Scientist: A proline, set in a loop of the target, lies amid the starting contacts. The target is a bacterial GDP-mannose mannosyl hydrolase: MCSYILYENPVVGVAAVVANDRGQILLGRRNGSYRGLWCIPCGYVEYDEDVCEAIVREYKEETNLDIRLKGVFSVQSNFHNPETHTVGIWFKAEVTGGELMAQADLDQVGYFALDDLPPLAFPTDAKVIEELKDVCSKNKK

The starting binder is a nanobody, numbered sequentially along its chain: QVQLVESGGGLVQAGGSLRLSCAASGFTFSAVPNYWYRQAPGKEREWVAAIGTSASRKEYADSVKGRFTISRDNAKNTVYLQMNSLKPEDTAVYYCYVYLGRSYWGQGTQVTVSA

Predicted complex (target, then binder):
């Protein structure tokens, strides 16, 4: 391979975990791909786009919320679709403005307890939620 | 050991009904959402129906809405798929699925719908 120019790179995705005062996280129900299943609001990073700018833009487009990032929570590889592999970055974020509304690729949004989930579109979101549960350490042994 | 075992498949005429069951063991069944997928010959596996940890949180692929009903019985650790008004394009192997630390799939049950 000439410098392996024919190699395939994973797509870079970004998502943001937003929680309310009760520790419930914001999820959205998809109306395009995986229609009817829920996800942590997310999108792809464009070729010339900063990852932090990408998630702020996607979050506004999908939920109408303005967010401030509070750091990277998780990075996951996703091999679920054999035709399109991704590397996803899940940020922690807090709401700074806007009015919650399902928009663009979502037809519903809402806050869900980590132990009372709707059906999820992606195993990577399920893994991130398991990681969030571990950090919270709210369950009895 | 997480185990998912599907049953209830078979041969049925178009317009008929079947009820699939997925018996789960080796994990806290009520703590995770449950899913039905299907795979027709030569096609990619596709999502069919899903139910949240709450039995009231049900979602369906557009191709089966109004014809299929998912339900769960937490006392029996079982998820069901009631399939009505079956069509030949519903012919597939149907799989039960959960995520718990990693993905777990059942072995599948064949549904064949004749014209």
């Amino acid at each position: 391979m000439c410098s392996y120019i024919l190699y395939e790179n994973p797509v870079v995705g970004v998502a943001a975990v937003v929680a309310n005062d009760r520790g419930q996280i914001l999820l959205g129900r998809r109306n395009g791909s995986y229609r009817g299943l829920w996800c942590i609001p997310c999108g792809y990073v464009e070729y010339d786009e900063d990852v932090c700018e990408a998630i702020v833009r996607e979050y506004k487009e999908e939920t109408n919320l303005d967010i401030r990032l509070k750091g990277v929570f998780s990075v996951q590889s996703n091999f679920h679709n054999p035709e399109t592999h991704t590397v996803g970055i899940w940020f922690k974020a807090e709401v700074t403005g806007g009015e919650l509304m399902a928009q663009a690729d979502l037809d519903q949004v809402g806050y869900f307890a980590l132990d009372d989930l709707p059906p999820l579109a992606f195993p990577t979101d399920a893994k991130v939620i398991e990681e969030l549960k571990d950090v919270c350490s709210k369950n009895k042994k | 050991q997480v185990q998912l075992v599907e049953s209830g498949g078979g041969l049925v005429q178009a317009g008929g009904s079947l009820r699939l069951s997925c018996a789960a063991s080796g994990f806290t069944f009520s703590a995770v959402p449950n899913y039905w997928y299907r795979q027709a010959p030569g096609k990619e596996r596709e999502w069919v129906a899903a139910i949240g940890t709450s039995a009231s949180r049900k979602e369906y692929a557009d191709s089966v809405k109004g014809r299929f009903t998912i339900s769960r019985d937490n006392a029996k650790n079982t998820v069901y798929l009631q399939m009505n008004s079956l069509k030949p394009e519903d012919t597939a192997v149907y799989y039960c699925y959960v995520y718990l630390g990693r993905s777990y799939w059942g072995q599948g049950t064949q549904v064949t719908v004749s014209a």

Colleague: That proline is the target's Pro119, touched by the binder's Pro33, Tyr35, Ala50 and Glu59. Every structure and outcome here is a prediction, with no measured affinity behind it.

Scientist: How would binding shift with S54L, in CDR2?

Colleague: It would probably weaken sharply. Ser54 only grazes the target's Asp116, yet with leucine no reliable pose emerges. So faint a contact doesn't explain the loss.

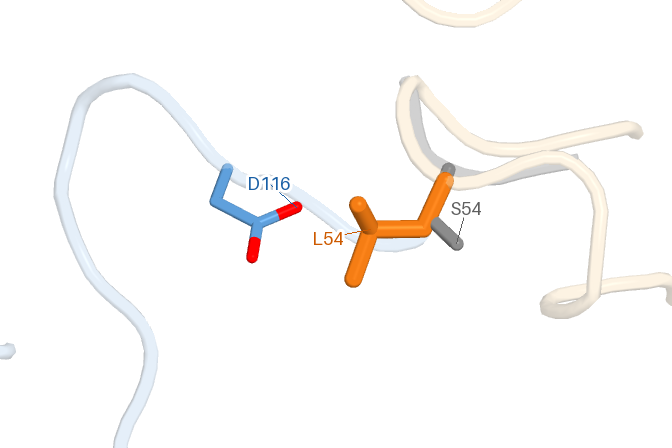
S54L near the target's Asp116, overlaid on the earlier pose, with the old side chain gray, the new one orange and target residues blue. In every panel, a dashed line is a polar contact in that particular model; the description keeps to bonds found in a majority of the models.

Scientist: Before I order T53S, does it hurt binding?

Colleague: Yes, predicted binding suffers badly. Thr53 hydrogen-bonds to the target's Asp116 and Leu117 backbone. Serine keeps a hydroxyl, so it is unclear why the binder no longer docks convincingly.

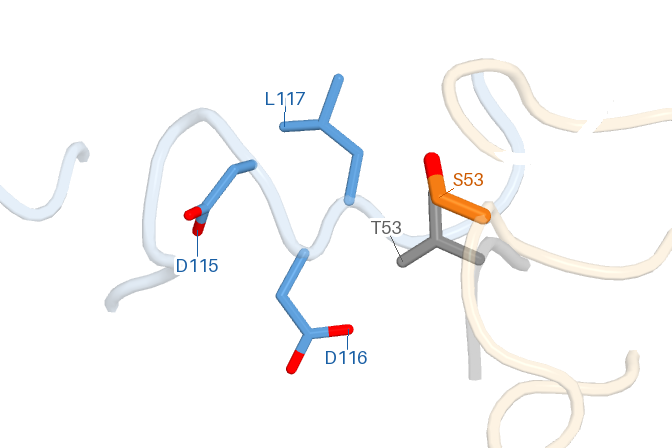
T53S beside the target's Asp115, Asp116 and Leu117.

Scientist: Would S103E, in CDR3, make a stronger or weaker binder?

Colleague: Stronger, as modelled. Ser103 merely brushes the target's Pro123. Glutamate rests against it and hydrogen-bonds to the target's His80, so its reach may help, although the binder's Trp47 loses contact with the target's Gly36. This becomes the baseline.

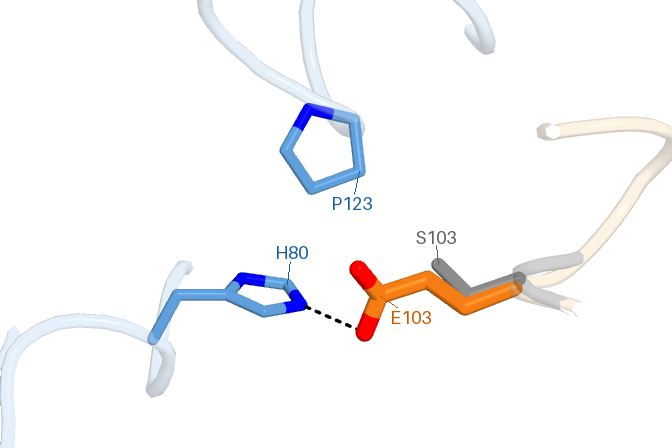
S103E with the target's His80 and Pro123.

Scientist: What would Y35W/R57Q/G101F/E103D do?

Colleague: Binding would likely fall a long way, and the pose changes. Trp35 leaves the target's Pro119 and Leu120 for its Tyr34, Arg35 and Leu37. Gln57 meets Pro119 but lacks arginine's salt bridge to Asp116. Phe101 moves from the target's Glu130 to its Tyr44, Thr84 and Thr86, and Asp103 has no steady partner. No single swap can be blamed.

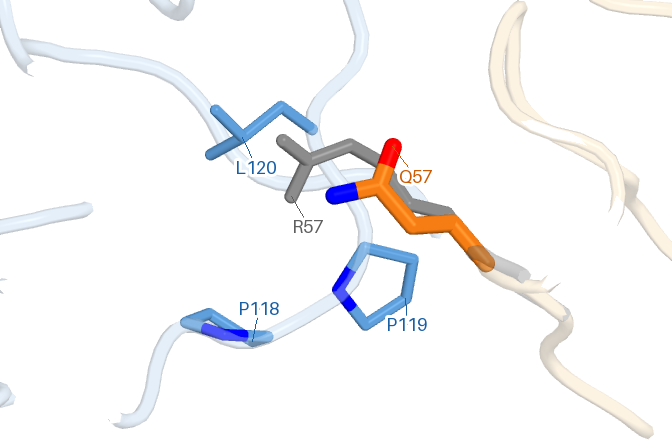
R57Q near the target's Pro118, Pro119 and Leu120, with the old binder overlaid on the new pose.

Scientist: Does I51L/T53R/Y97E/L100W hurt?

Colleague: Yes, severely, in the prediction, with no dependable pose. Thr53's bonds to the target's Leu117 backbone are at stake, while Ile51, Tyr97 and Leu100 only skim its Pro119, Pro123 and Glu130, respectively. Arginine may fit poorly against that backbone, but the swap isn't isolated.

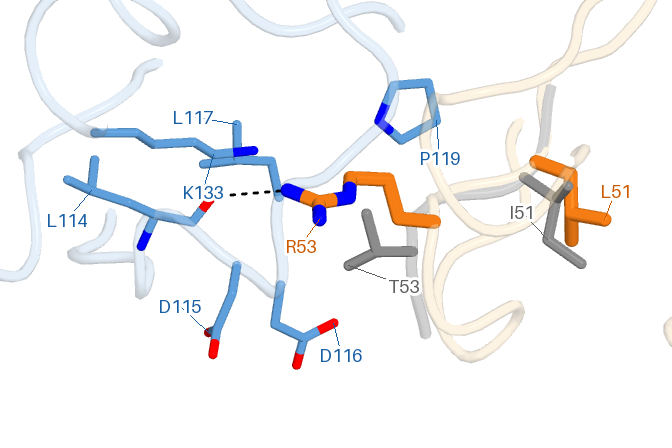
T53R and I51L near the target's Asp116, Leu117 and Pro119.

Scientist: Stronger or weaker with G52A?

Colleague: Much weaker, by prediction, and the docking becomes uncertain. Gly52 lightly touches the target's Leu117, Pro118 and Pro119. There may be no room for even a methyl, or CDR2 may need glycine's backbone freedom.

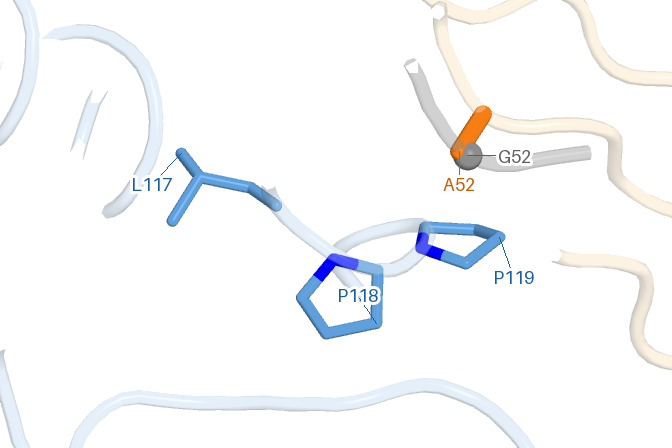
G52A against the target's Leu117, Pro118 and Pro119.

Scientist: How would binding respond to G52K?

Colleague: It would probably drop steeply, again without a credible pose. Lysine brings bulk and charge to the same largely nonpolar stretch. With alanine also costly, having any side chain may be the trouble.

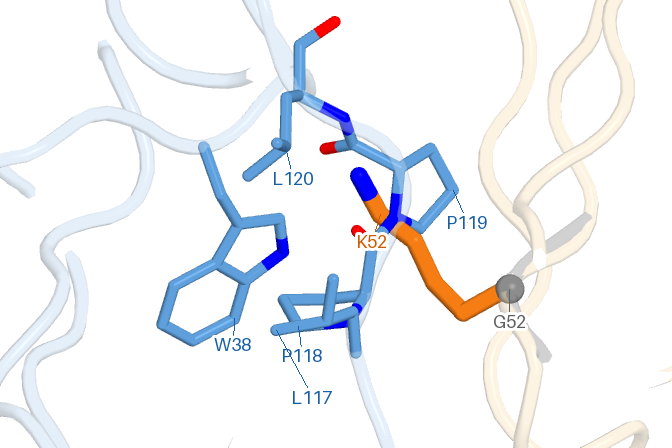
G52K overlaid on the earlier pose, near the target's Trp38 and Leu117 through Leu120.

Scientist: Is L100Y, in CDR3, harmful?

Colleague: No, it is predicted to help, and it joins the baseline. Both leucine and tyrosine just graze the target's Glu130, so the contacts don't account for the gain.

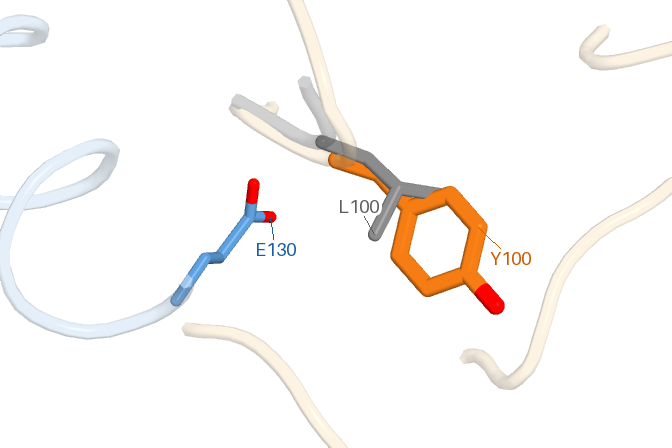
L100Y near the target's Glu130.

Scientist: Would you call A55S stronger or weaker?

Colleague: Neither; computed binding is comparable. Neither side chain steadily meets the target, so the hydroxyl apparently has nothing to bond with there. The baseline keeps Ala55.

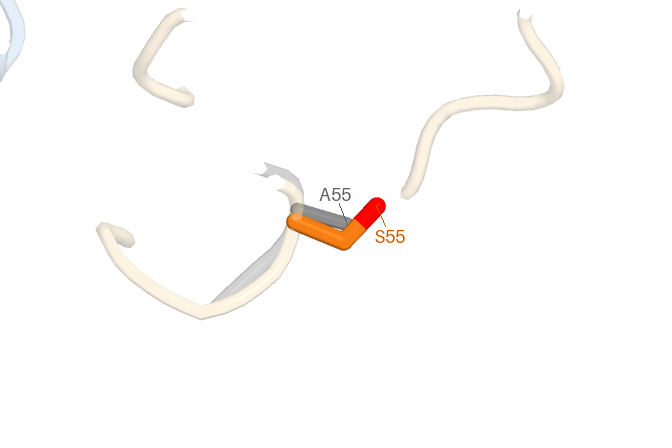
A55S, with no target residue close enough to draw.

Scientist: What shift would Y100F bring?

Colleague: Probably none. Phenylalanine brushes the target's Glu130 as tyrosine does, suggesting that the hydroxyl is dispensable. Tyr100 stays.

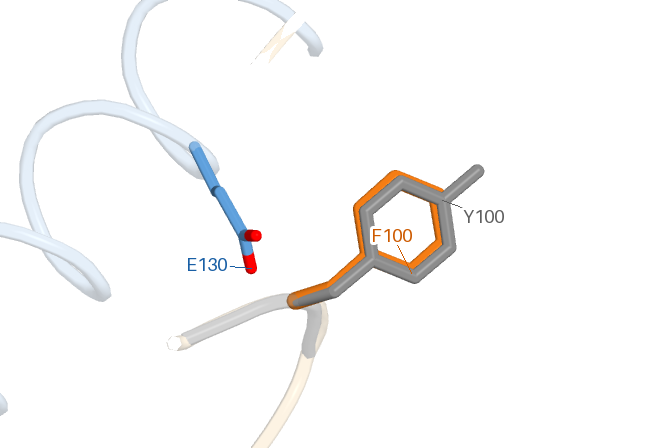
Y100F near the target's Glu130.

Scientist: Does A50S cost anything?

Colleague: Yes, predicted binding suffers. Both residues sit against the target's Pro119, but a methyl presumably suits that nonpolar ring better than a hydroxyl, which must give up water to lie there.

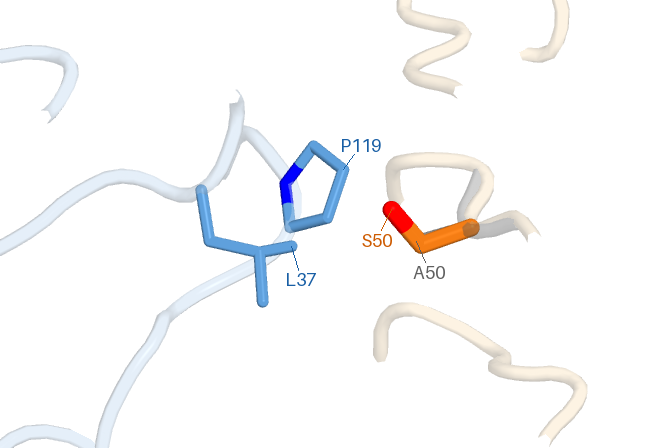
A50S beside the target's Leu37 and Pro119.

Scientist: Is Y35F/T53A/S54V/R57G stronger or weaker?

Colleague: Far weaker, as computed, with no trustworthy pose. The swaps remove Tyr35's hydroxyl, which bonds to the target's Leu120, and Thr53's hydroxyl beside its Asp116 and Leu117. Arg57's salt bridge and its packing against the target's Phe112 and Pro118 go too, while Ser54 had only light contacts. This step can't apportion the damage.

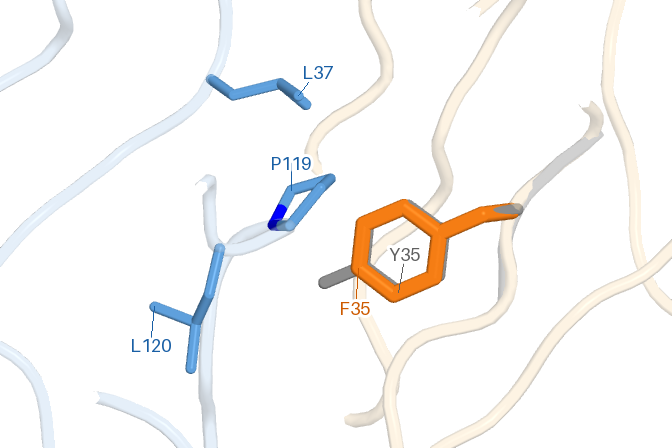
Y35F overlaid on the earlier pose, with the target's Leu37, Pro119 and Leu120.

Scientist: How would binding shift with Y35F alone?

Colleague: It would likely weaken greatly. The ring still lies against the target's Pro119 and Leu120, but the hydrogen bond to the Leu120 backbone disappears. That points to the hydroxyl as an anchor.

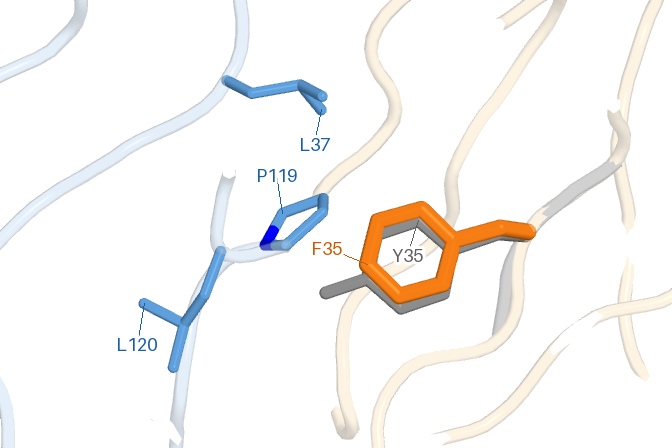
Y35F with the target's Leu37, Pro119 and Leu120.

Scientist: Before Y99N goes on the order sheet, does it hurt?

Colleague: Yes, the predicted loss is large. Tyr99 lies along a target helix, covering Pro123, Ala126, Lys127 and Glu130. Asparagine reaches only Ala126, and the binder's Gly101 loses its backbone bond to Glu130. The broad ring seems to hold CDR3 in place.

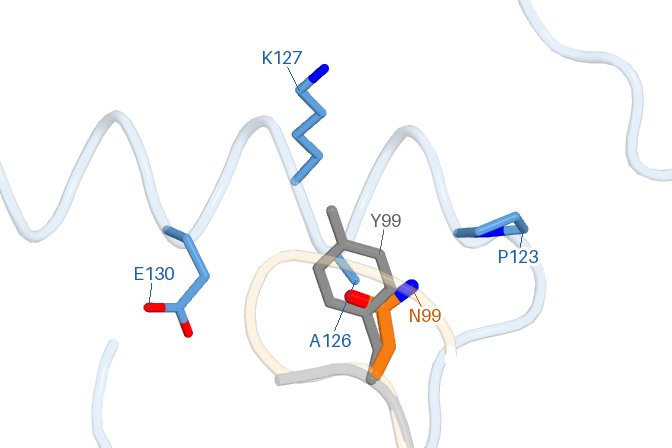
Y99N against the target's Pro123, Ala126, Lys127 and Glu130.

Scientist: Stronger or weaker with I51Y/G52E/R57K/Y99N?

Colleague: Much weaker in the model, which finds no convincing pose. Y99N is already costly alone, and Gly52 has resisted other side chains beside the target's proline loop. Any effect of enlarging Ile51 near that loop, or of changing Arg57's salt-bridging group, is masked.

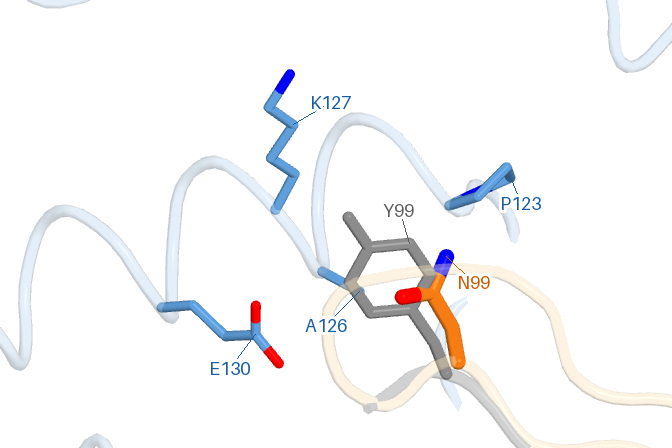
Y99N overlaid on the earlier pose, with the target's Pro123, Ala126, Lys127 and Glu130.

Scientist: Would G101R move binding?

Colleague: Probably not. The bond to the target's Glu130 comes from the binder's backbone, which arginine preserves, and no salt bridge appears despite the opposite charges. Gly101 stays.

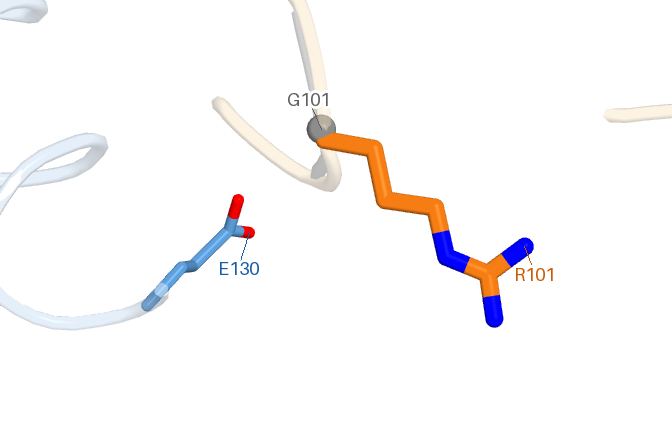
G101R beside the target's Glu130.

Scientist: Does T53S/S54L/A55S/S56G hurt?

Colleague: No, it is expected to help, and becomes the baseline. Ser53 keeps the bonds to the target's Leu117 and trades its Asp116 bond for one to the Asp115 backbone. Leu54 now rests on Asp116, Ser55 bonds to it through backbone and side chain, and Gly56 grazes it. The binder's Arg57 loses its salt bridge but gains packing against the target's Trp38.

T53S and S54L were each very costly alone, and A55S was neutral. Perhaps glycine lets the loop settle differently, but no swap can take individual credit.

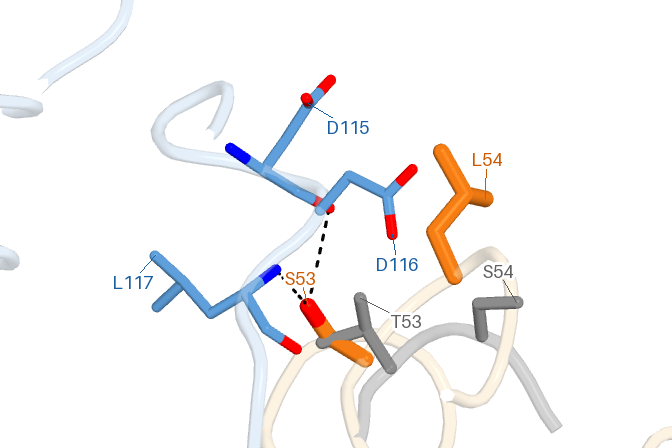
T53S and S54L with the target's Asp115, Asp116 and Leu117.

Scientist: Is S55L stronger or weaker?

Colleague: Neither; predicted binding is much as before. Leucine keeps the backbone bond to the target's Asp116 and replaces the side-chain bond with packing, apparently an even trade. Ser55 stays.

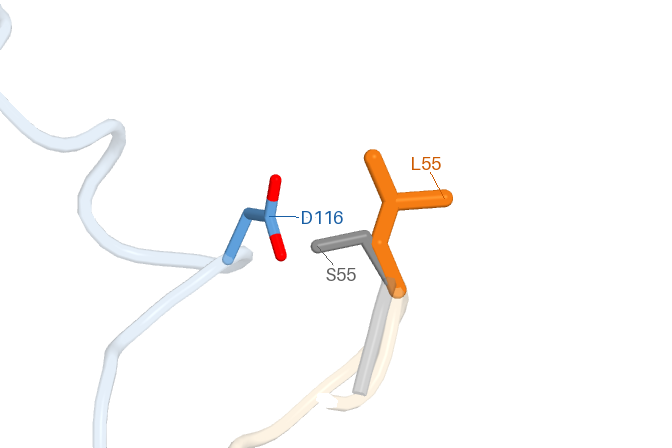
S55L beside the target's Asp116.

Scientist: Which design comes out best overall?

Colleague: The one carrying T53S/S54L/A55S/S56G/L100Y/S103E, predicted to bind far better than the start, with a confidently modelled interface: QVQLVESGGGLVQAGGSLRLSCAASGFTFSAVPNYWYRQAPGKEREWVAAIGSLSGRKEYADSVKGRFTISRDNAKNTVYLQMNSLKPEDTAVYYCYVYYGREYWGQGTQVTVSA

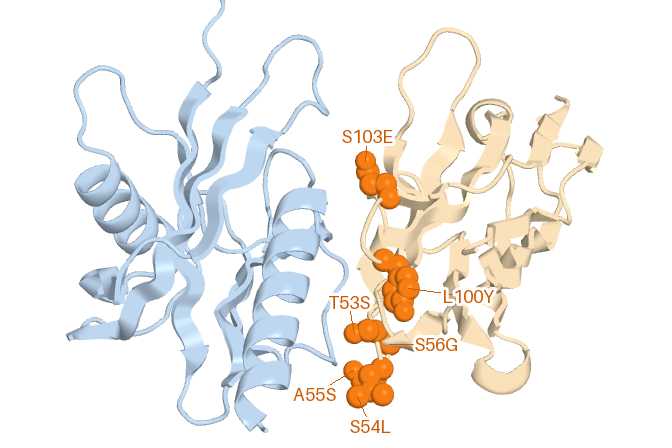
The whole final complex, with the target pale blue, the binder pale orange and the changed side chains as orange spheres.

Scientist: So what does this target want from a binder?

Colleague: The predictions favor a close fit around its Pro119. On the binder, that means tyrosine at 35, whose hydroxyl reaches the Leu120 backbone, small nonpolar alanine at 50 and glycine at 52. Binder residues 53 to 56 do best as a set, hydrogen-bonding along the target's Asp115 to Leu117.

Against the target's helix, they favor a broad tyrosine ring at 99, an aromatic at 100 and glutamate at 103, which retains its Pro123 packing in the final model, though not the His80 bond. The binder's Glu59 and Asp62 pair with the target's Arg29 and Arg35, but no swap tests them.

Positions 55 and 101 tolerate the substitutions tried. The changes to avoid are a side chain at 52, a hydroxyl at 50, losing the hydroxyl at 35, shrinking the ring at 99, and altering 53 or 54 in isolation.